The target was a 4Fe-4S binding protein from Heimdallarchaeum, possibly a single domain of the full protein. Its site combined a C-terminal helix rich in isoleucine with neighbouring aromatic and lysine side chains.

Target sequence: MIGPGTANTRITGTWSHKKAFIDTEKCIKCLQCVFHCPEGTIHREEDIIKVDWSYCKACGVCINICPKSAISFITVKDIAEIISK

The starting design was a helical minibinder of 76 residues that met this site with its first two helices.

Starting sequence: GSSSKEEMLEIAAEGVLHLLDVAPKNGVSQNEVLRIARAAMKEGPKSPREHMELVAKMLPPAVAAEADRWVDENLG

Modelled complex:
């Protein structure tokens, strides 16, 4: 299932250790991340900009291109911290 | 000592991350999911299953069903 060039690099294709996360409070819906995502995993749906985490490769292009810095990487550990406070 | 609590928290966080992915498609904001997940954690669940069950009670039916499905697939 996982290609031969991914020797033990990630947990069997379910979760990478980080995912692109869009802060909806900072996002101005400029669509730069949609246009520049090399994997085509970011799209607009009904005025919501969404990252399809199933296909996101965590390349960071969207983070670098976002004019409002609304996109960041998030991990399970980040979530654990948030919900324990 | 609460090493089992930290392990439970990490597993619960995996479930919450799944909900962050599916909730916007069903009209529930990411911030609302996080707020509900924090509130559920403060109730003192003893397992990730208990945590996700509490979360599901506070979510609209479509997202609650996704929470239940995640529990069945990952914790059942």
């Amino acid at each position: 299932m996982i290609g031969p060039g991914t020797a033990n690099t990630r947990i069997t294709g379910t979760w990478s250790h980080k995912k692109a996360f869009i802060d909806t409070e900072k996002c101005i819906k400029c669509l730069q991340c949609v246009f520049h995502c090399p994997e085509g995993t970011i799209h607009r749906e009904e005025d919501i900009i969404k990252v399809d985490w199933s296909y996101c490769k965590a390349c960071g292009v969207c983070i670098n291109i976002c004019p409002k810095s609304a996109i960041s990487f998030i991990t399970v550990k980040d979530i654990a911290e948030i919900i324990s406070k | 000592g609460s090493s089992s609590k930290e392990e439970m928290l990490e597993i619960a966080a995996e479930g919450v991350l799944h909900l962050l992915d599916v909730a916007p498609k069903n009209g529930v904001s990411q911030n609302e999911v996080l707020r509900i997940a924090r509130a559920a954690m403060k109730e003192g669940p003893k397992s990730p299953r208990e945590h996700m069950e509490l979360v599901a009670k506070m979510l609209p039916p479509a997202v609650a069903a996704e929470a239940d499905r995640w529990v069945d697939e990952n914790l059942g």

All structures and outcomes here were computed, and no affinity was measured. Each candidate was compared with the parent sequence, meaning the best design up to that point. Substitutions always refer to the binder.

## Candidate 1

Carrying Ala13→Thr, the binder was predicted to bind more weakly than the parent sequence. In helix 1, Ala13 had rested against target Ile79 and Ala80. Threonine kept these contacts and reached target Val76, but binder Glu14 and Val16 lost contacts nearby. A branched, polar side chain probably fitted this close hydrophobic spot less well.

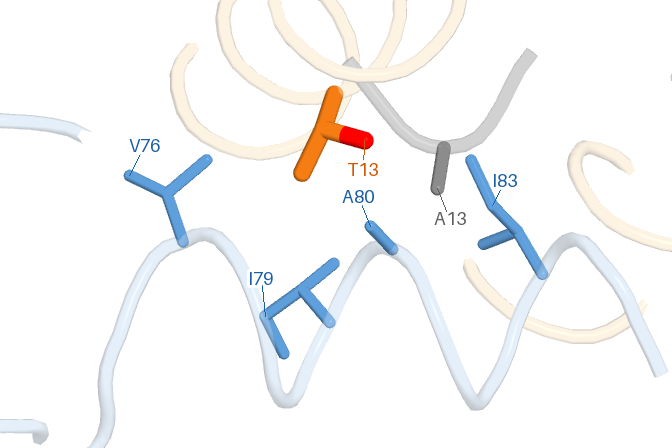
Ala13→Thr beside target Val76, Ile79 and Ala80, with the old side chain gray, the new one orange and the target's residues blue. In every panel, a dashed line is a polar contact in that particular model; the discussion ignores those that don't recur across predictions.

## Candidate 2

The combination of Glu10→Pro, Ala13→Leu and Leu34→Asp was probably a far worse binder. No reliable binding pose emerged. Proline can disrupt a helix, leucine could crowd position 13, and aspartate put a charge where Leu34 had met target Ile82. Any of these might have been responsible.

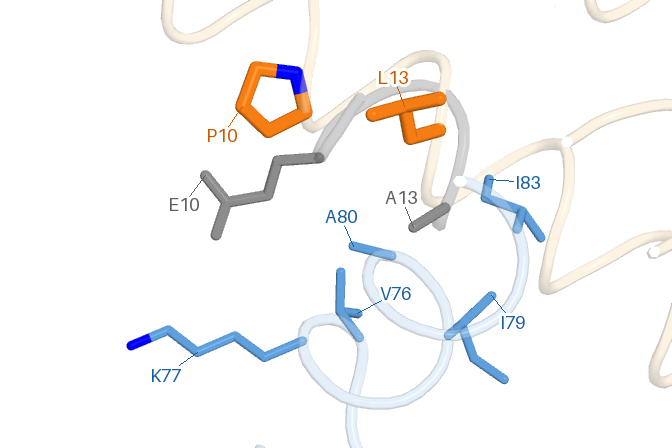
Ala13→Leu and Glu10→Pro overlaid on the parent's pose, near target Val76, Lys77, Ile79 and Ala80.

## Candidate 3

As for Glu10→Asp, Leu20→Arg and Arg38→Phe, the binder ended up with much weaker predicted binding. The model could not place it with confidence. Glu10 had only grazed the target, but Leu20 had lain against target Ile79, and Arg38 had hydrogen-bonded to the backbone of target Ile82 and Lys85. Burying a charge or removing those bonds could each have been costly.

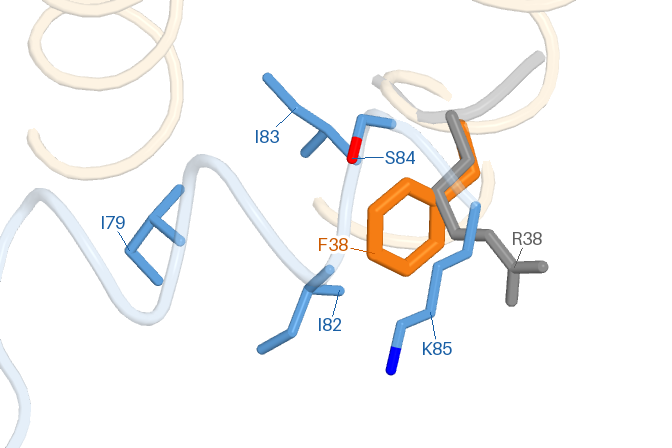
Arg38→Phe overlaid on the parent's pose, near target Ile82, Ile83 and Lys85.

## Candidate 4

With Val16→Phe introduced, the predicted affinity for the target fell. Val16 had nestled against target Ile79 and Ile83, whereas the variant had no dependable pose. Both residues are hydrophobic, so the size and shape of the ring were the likelier problem.

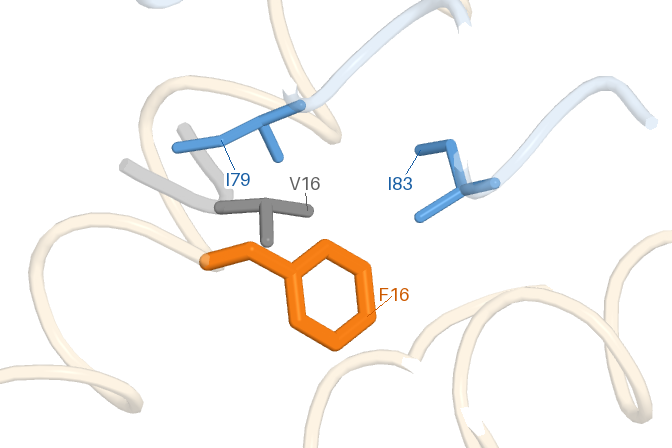
Val16→Phe beside target Ile79 and Ile83.

## Candidate 5

Following Ala12→Thr, the target was expected to be bound about as well as by the parent sequence, which was retained. Both residues only brushed target Ile83, although binder Leu9 lost its contact with target Ser84. Position 12 apparently had room for the threonine that its neighbour, position 13, had tolerated poorly.

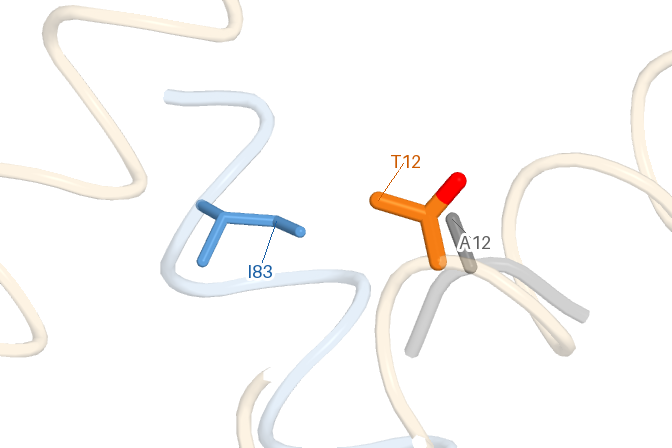
Ala12→Thr beside target Ile83.

## Candidate 6

Carrying Glu10→Leu, the design was probably a stronger binder, and it became the parent sequence. Glutamate had barely reached target Val76 and Lys77, whereas leucine settled against both and against target Trp15. Covering this nonpolar surface, which included the hydrocarbon part of the lysine, seemed to outweigh the loss of a hydrogen bond from binder Asn31 to target Glu25.

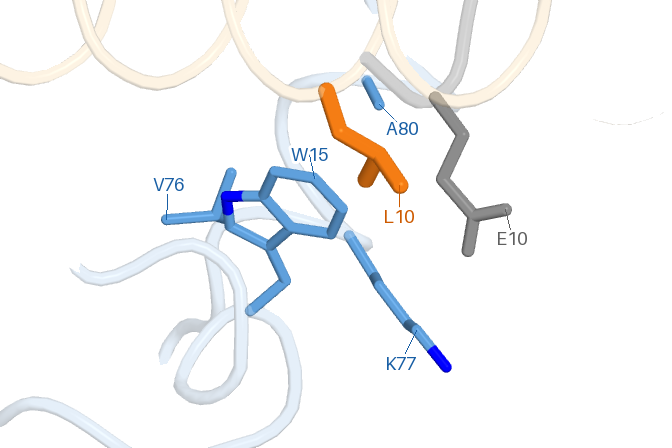
Glu10→Leu among target Trp15, Val76 and Lys77.

## Candidate 7

Together, Glu7→Gln, Leu10→Ile and Pro24→Leu probably made a worse binder. Position 7 lost its contact with target Trp15, while Ile10 kept Trp15 but missed target Val76 and Lys77. Position 24 moved from target Thr24 to Ile48, and binder Gln30 lost hydrogen bonds to the target backbone. Isoleucine's branching may have limited its reach, though its effect was not isolated.

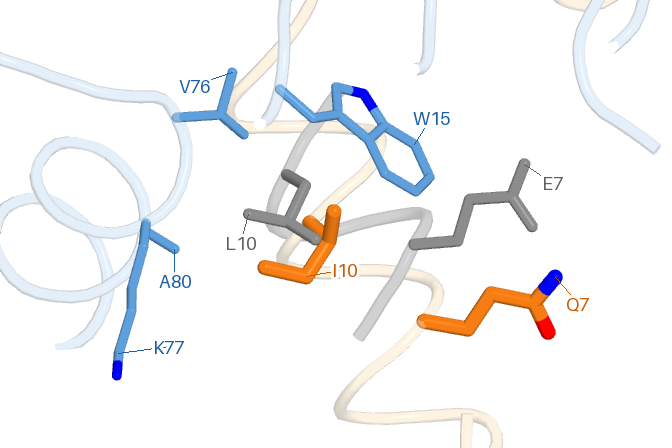
Leu10→Ile and Glu7→Gln near target Trp15, Val76 and Lys77.

## Candidate 8

As for Leu10→Phe, Ala13→Trp and Leu20→Phe, the modelled binding ended up far worse. No convincing pose was found. These residues had faced target Trp15, Ile79 and Phe21, respectively, and adding three rings along one side of helix 1 probably overfilled the interface.

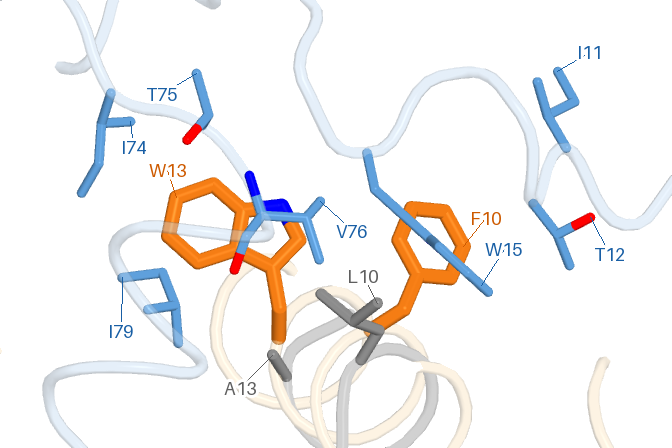
Ala13→Trp and Leu10→Phe overlaid on the parent's pose, near target Trp15, Val76 and Ile79.

## Candidate 9

With Met41→Tyr, Glu53→Asp and Asn74→Arg introduced, the predicted affinity rose, and all three passed into the parent sequence. In helix 2, position 41 exchanged contact with target Ile83 for contact with Ser84. Position 53 made no lasting target contact in either form. Asn74 had skimmed target Arg10, and Arg74 now brought a like charge close to it, which is normally unfavourable. The contacts did not clearly explain the gain.

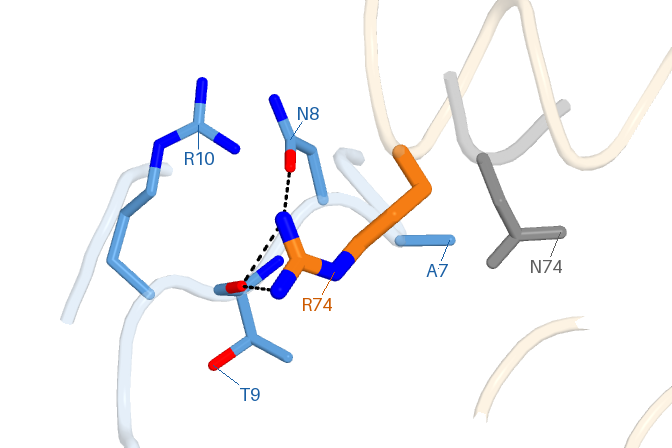
Asn74→Arg near target Asn8, Thr9 and Arg10.

## Candidate 10

Following Ala37→Leu, the target was expected to be bound far less well than by the parent sequence. Ala37, in helix 2, had sat against target Ile83, but leucine made no stable target contact. The pose shifted, and binder Glu14 lost its hydrogen bond to target Trp15. The larger side chain apparently could not fit where a methyl group had.

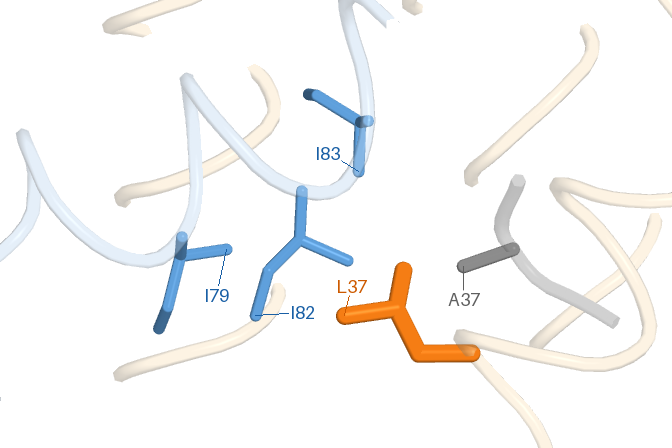
Ala37→Leu near target Ile79, Ile82 and Ile83.

## Candidate 11

Carrying Leu10→Glu, Ala40→Val and Tyr41→Met, the design was probably a weaker binder than the parent sequence. Glu10 gave up target Trp15 and Lys77 and only grazed Val76. Met41 returned from target Ser84 to Ile83, and position 40 stayed clear of the target. The result agreed with the earlier preference for Leu10, although the other substitutions may have contributed.

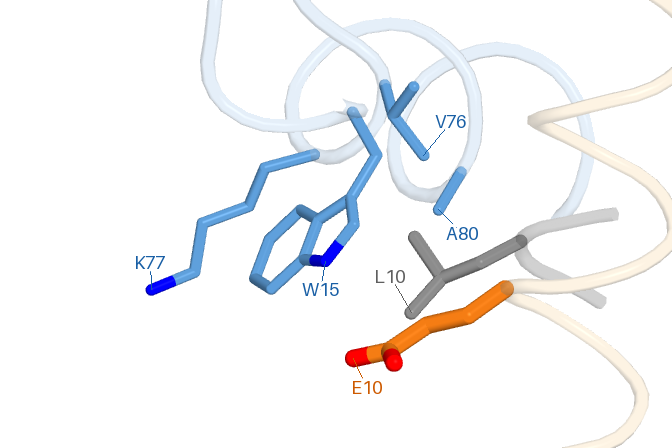
Leu10→Glu among target Trp15, Val76 and Lys77.

## Candidate 12

Lys25→Ser probably gave a better binder, and it was carried into the parent sequence. Lysine, in helix 1, had lightly touched target Ile48, and serine lightly touched Ile48 and Lys50. So small a contact change explained little. Removing a long, positive side chain near target Lys50 may have eased repulsion or crowding.

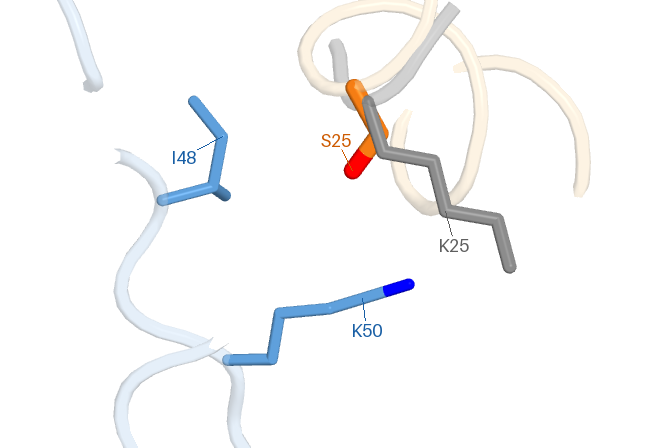
Lys25→Ser beside target Ile48 and Lys50.

## Candidate 13

As for Leu17→Phe, Gln30→Glu and Leu34→Val, the binder ended up binding far worse in the prediction. Phe17 reached target His17, Thr75 and Val76 but left Trp53, and the pose shifted. Val34 kept target Ile82 and added Phe21. Glu30, which lacks glutamine's hydrogen-bond donor, lost the bonds to target Thr24. The new contacts apparently did not compensate for disturbing the original fit.

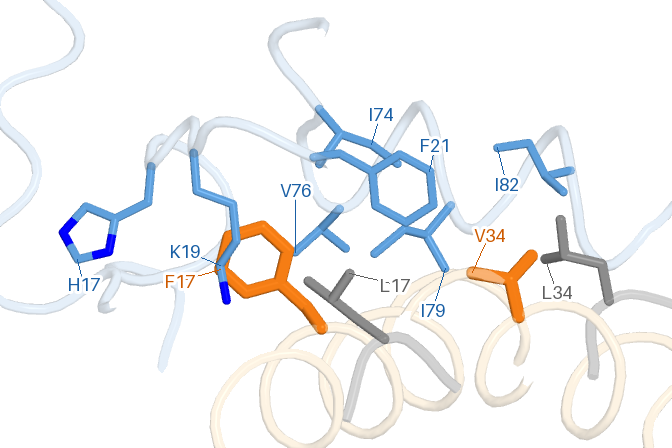
Leu17→Phe and Leu34→Val near target His17, Lys19, Phe21, Ile79 and Ile82.

## Candidate 14

With Ala13→Tyr, Leu20→Trp and Ser25→Glu introduced, the computed affinity fell sharply. No trustworthy pose remained. Ala13 and Leu20 had both contacted target Ile79, so large rings there plausibly held the helix away. The effect of Glu25, at a position bordering target Lys50, could not be separated out.

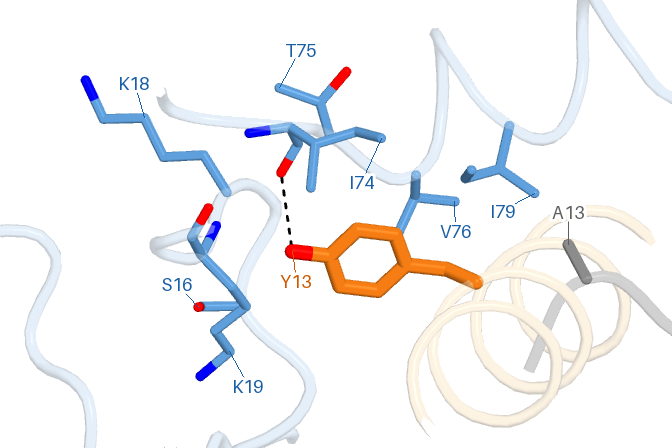
Ala13→Tyr near target Lys19, Val76 and Ile79.

## Candidate 15

Following Ser25→Tyr, the target was expected to be bound much more weakly than by the parent sequence. Serine had hardly touched the target, whereas tyrosine lay against target Asp47 and Ile48 and hydrogen-bonded to the Ile49 backbone. However, binder Asp21 lost its hydrogen bond to target Lys50, and binder Lys42 lost its bond to target Lys85. The ring seemed to gain local contacts at the expense of the wider interface.

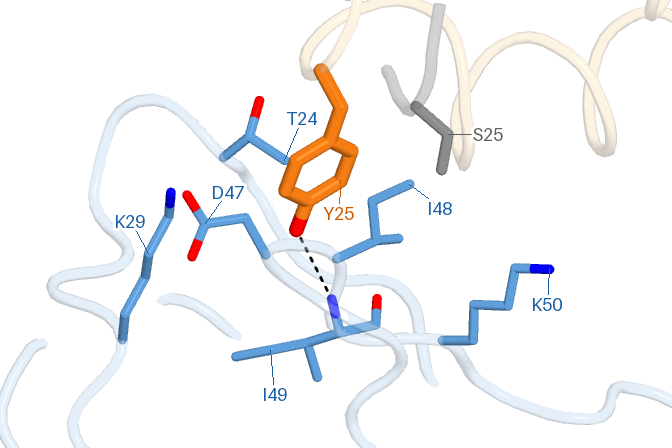
Ser25→Tyr near target Asp47, Ile48, Ile49 and Lys50.

## Candidate 16

Carrying Leu17→Gly, the design was probably a much weaker binder. Leucine had filled the space among target Lys19, Trp53 and Ile79, while glycine scarcely reached the latter two. Binder Glu14, Asp21 and Gln30 also lost hydrogen bonds to the target. Glycine likely left a cavity and may have loosened helix 1.

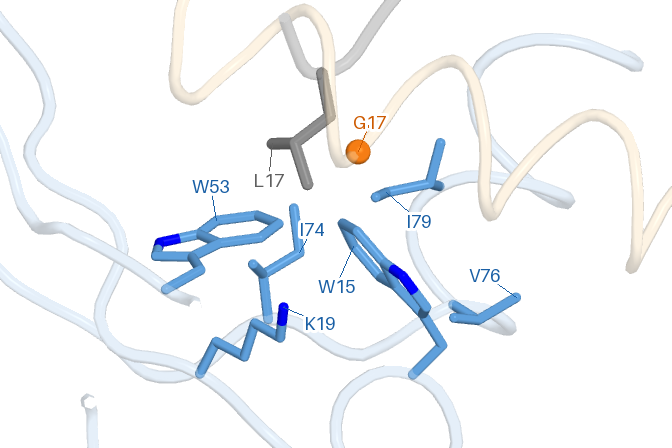
Leu17→Gly among target Lys19, Trp53 and Ile79.

## Candidate 17

Tyr41→Gly probably produced a far worse binder. Tyrosine had rested on target Ser84, whereas glycine only brushed Ile83. The pose shifted, and binder Glu7, Leu10 and Glu14 lost interactions with target Trp15. A substantial side chain here may have helped to hold the whole binder in position.

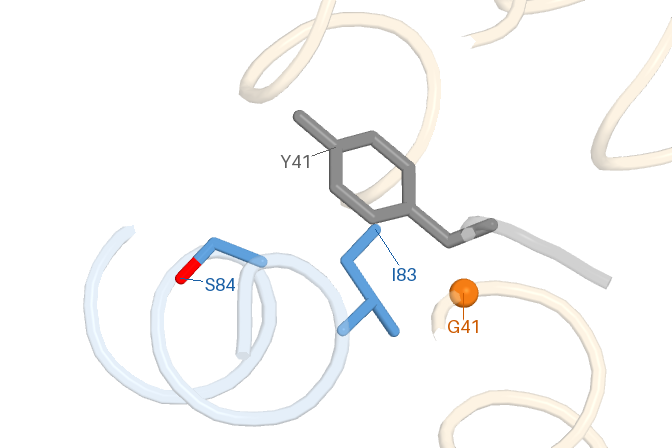
Tyr41→Gly beside target Ile83 and Ser84.

## Candidate 18

As for Leu9→His, the predicted binding ended up much weaker. Leucine had covered target Ala80, Ile83 and Ser84, but histidine made only glancing contact with the first two. Binder Asp21, Gln30 and Lys42 lost hydrogen bonds as well. A flat, polar ring probably suited this largely nonpolar patch poorly.

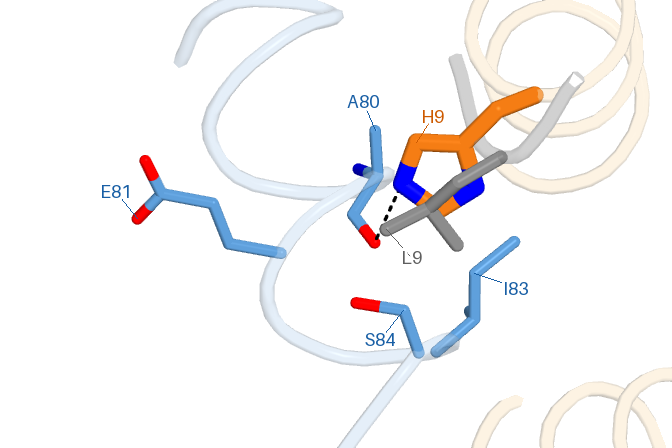
Leu9→His near target Ala80, Ile83 and Ser84.

## The resulting design

The best design was candidate 12, which carried Glu10→Leu, Lys25→Ser, Met41→Tyr, Glu53→Asp and Asn74→Arg. It had a confidently modelled interface and was predicted to bind far better than the starting design.

Final sequence: GSSSKEEMLLIAAEGVLHLLDVAPSNGVSQNEVLRIARAAYKEGPKSPREHMDLVAKMLPPAVAAEADRWVDERLG

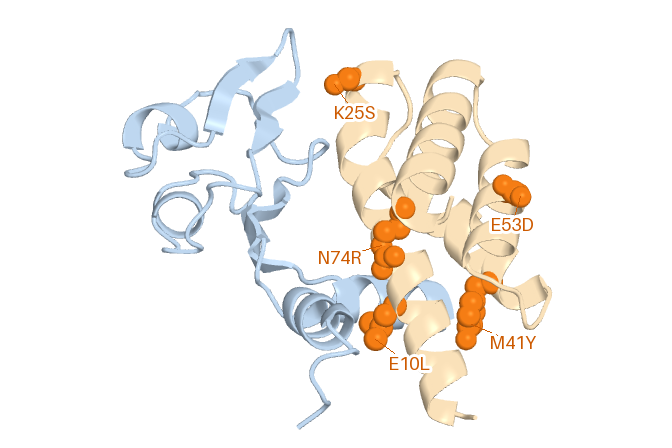
The whole final complex, with the target pale blue, the binder pale orange and the side chains that differ from the start as orange spheres.

The predictions favoured a closely fitted hydrophobic face against the target's C-terminal helix and nearby tryptophans. Leucine suited binder positions 9, 10 and 17, and compact residues suited positions 13 (alanine), 16 (valine) and 37 (alanine), beside target Ile79 and Ile83. Binder Leu20 and Leu34 completed this face, though neither was varied alone.

At the edges, the models favoured small, uncharged Ser25 near target Lys50, and Tyr41 over glycine beside target Ser84. The best design also kept polar links from binder Glu14, Asp21 and Gln30 to target Trp15, Lys50 and Thr24, and from binder Arg38 and Lys42 to the target backbone, although their individual worth was untested.

The predictions argued against added bulk at binder positions 13, 16, 25 and 37, polar replacements for Leu9 or Leu10, and glycine at 17 or 41. New contacts were of little predicted value when they displaced the existing fit.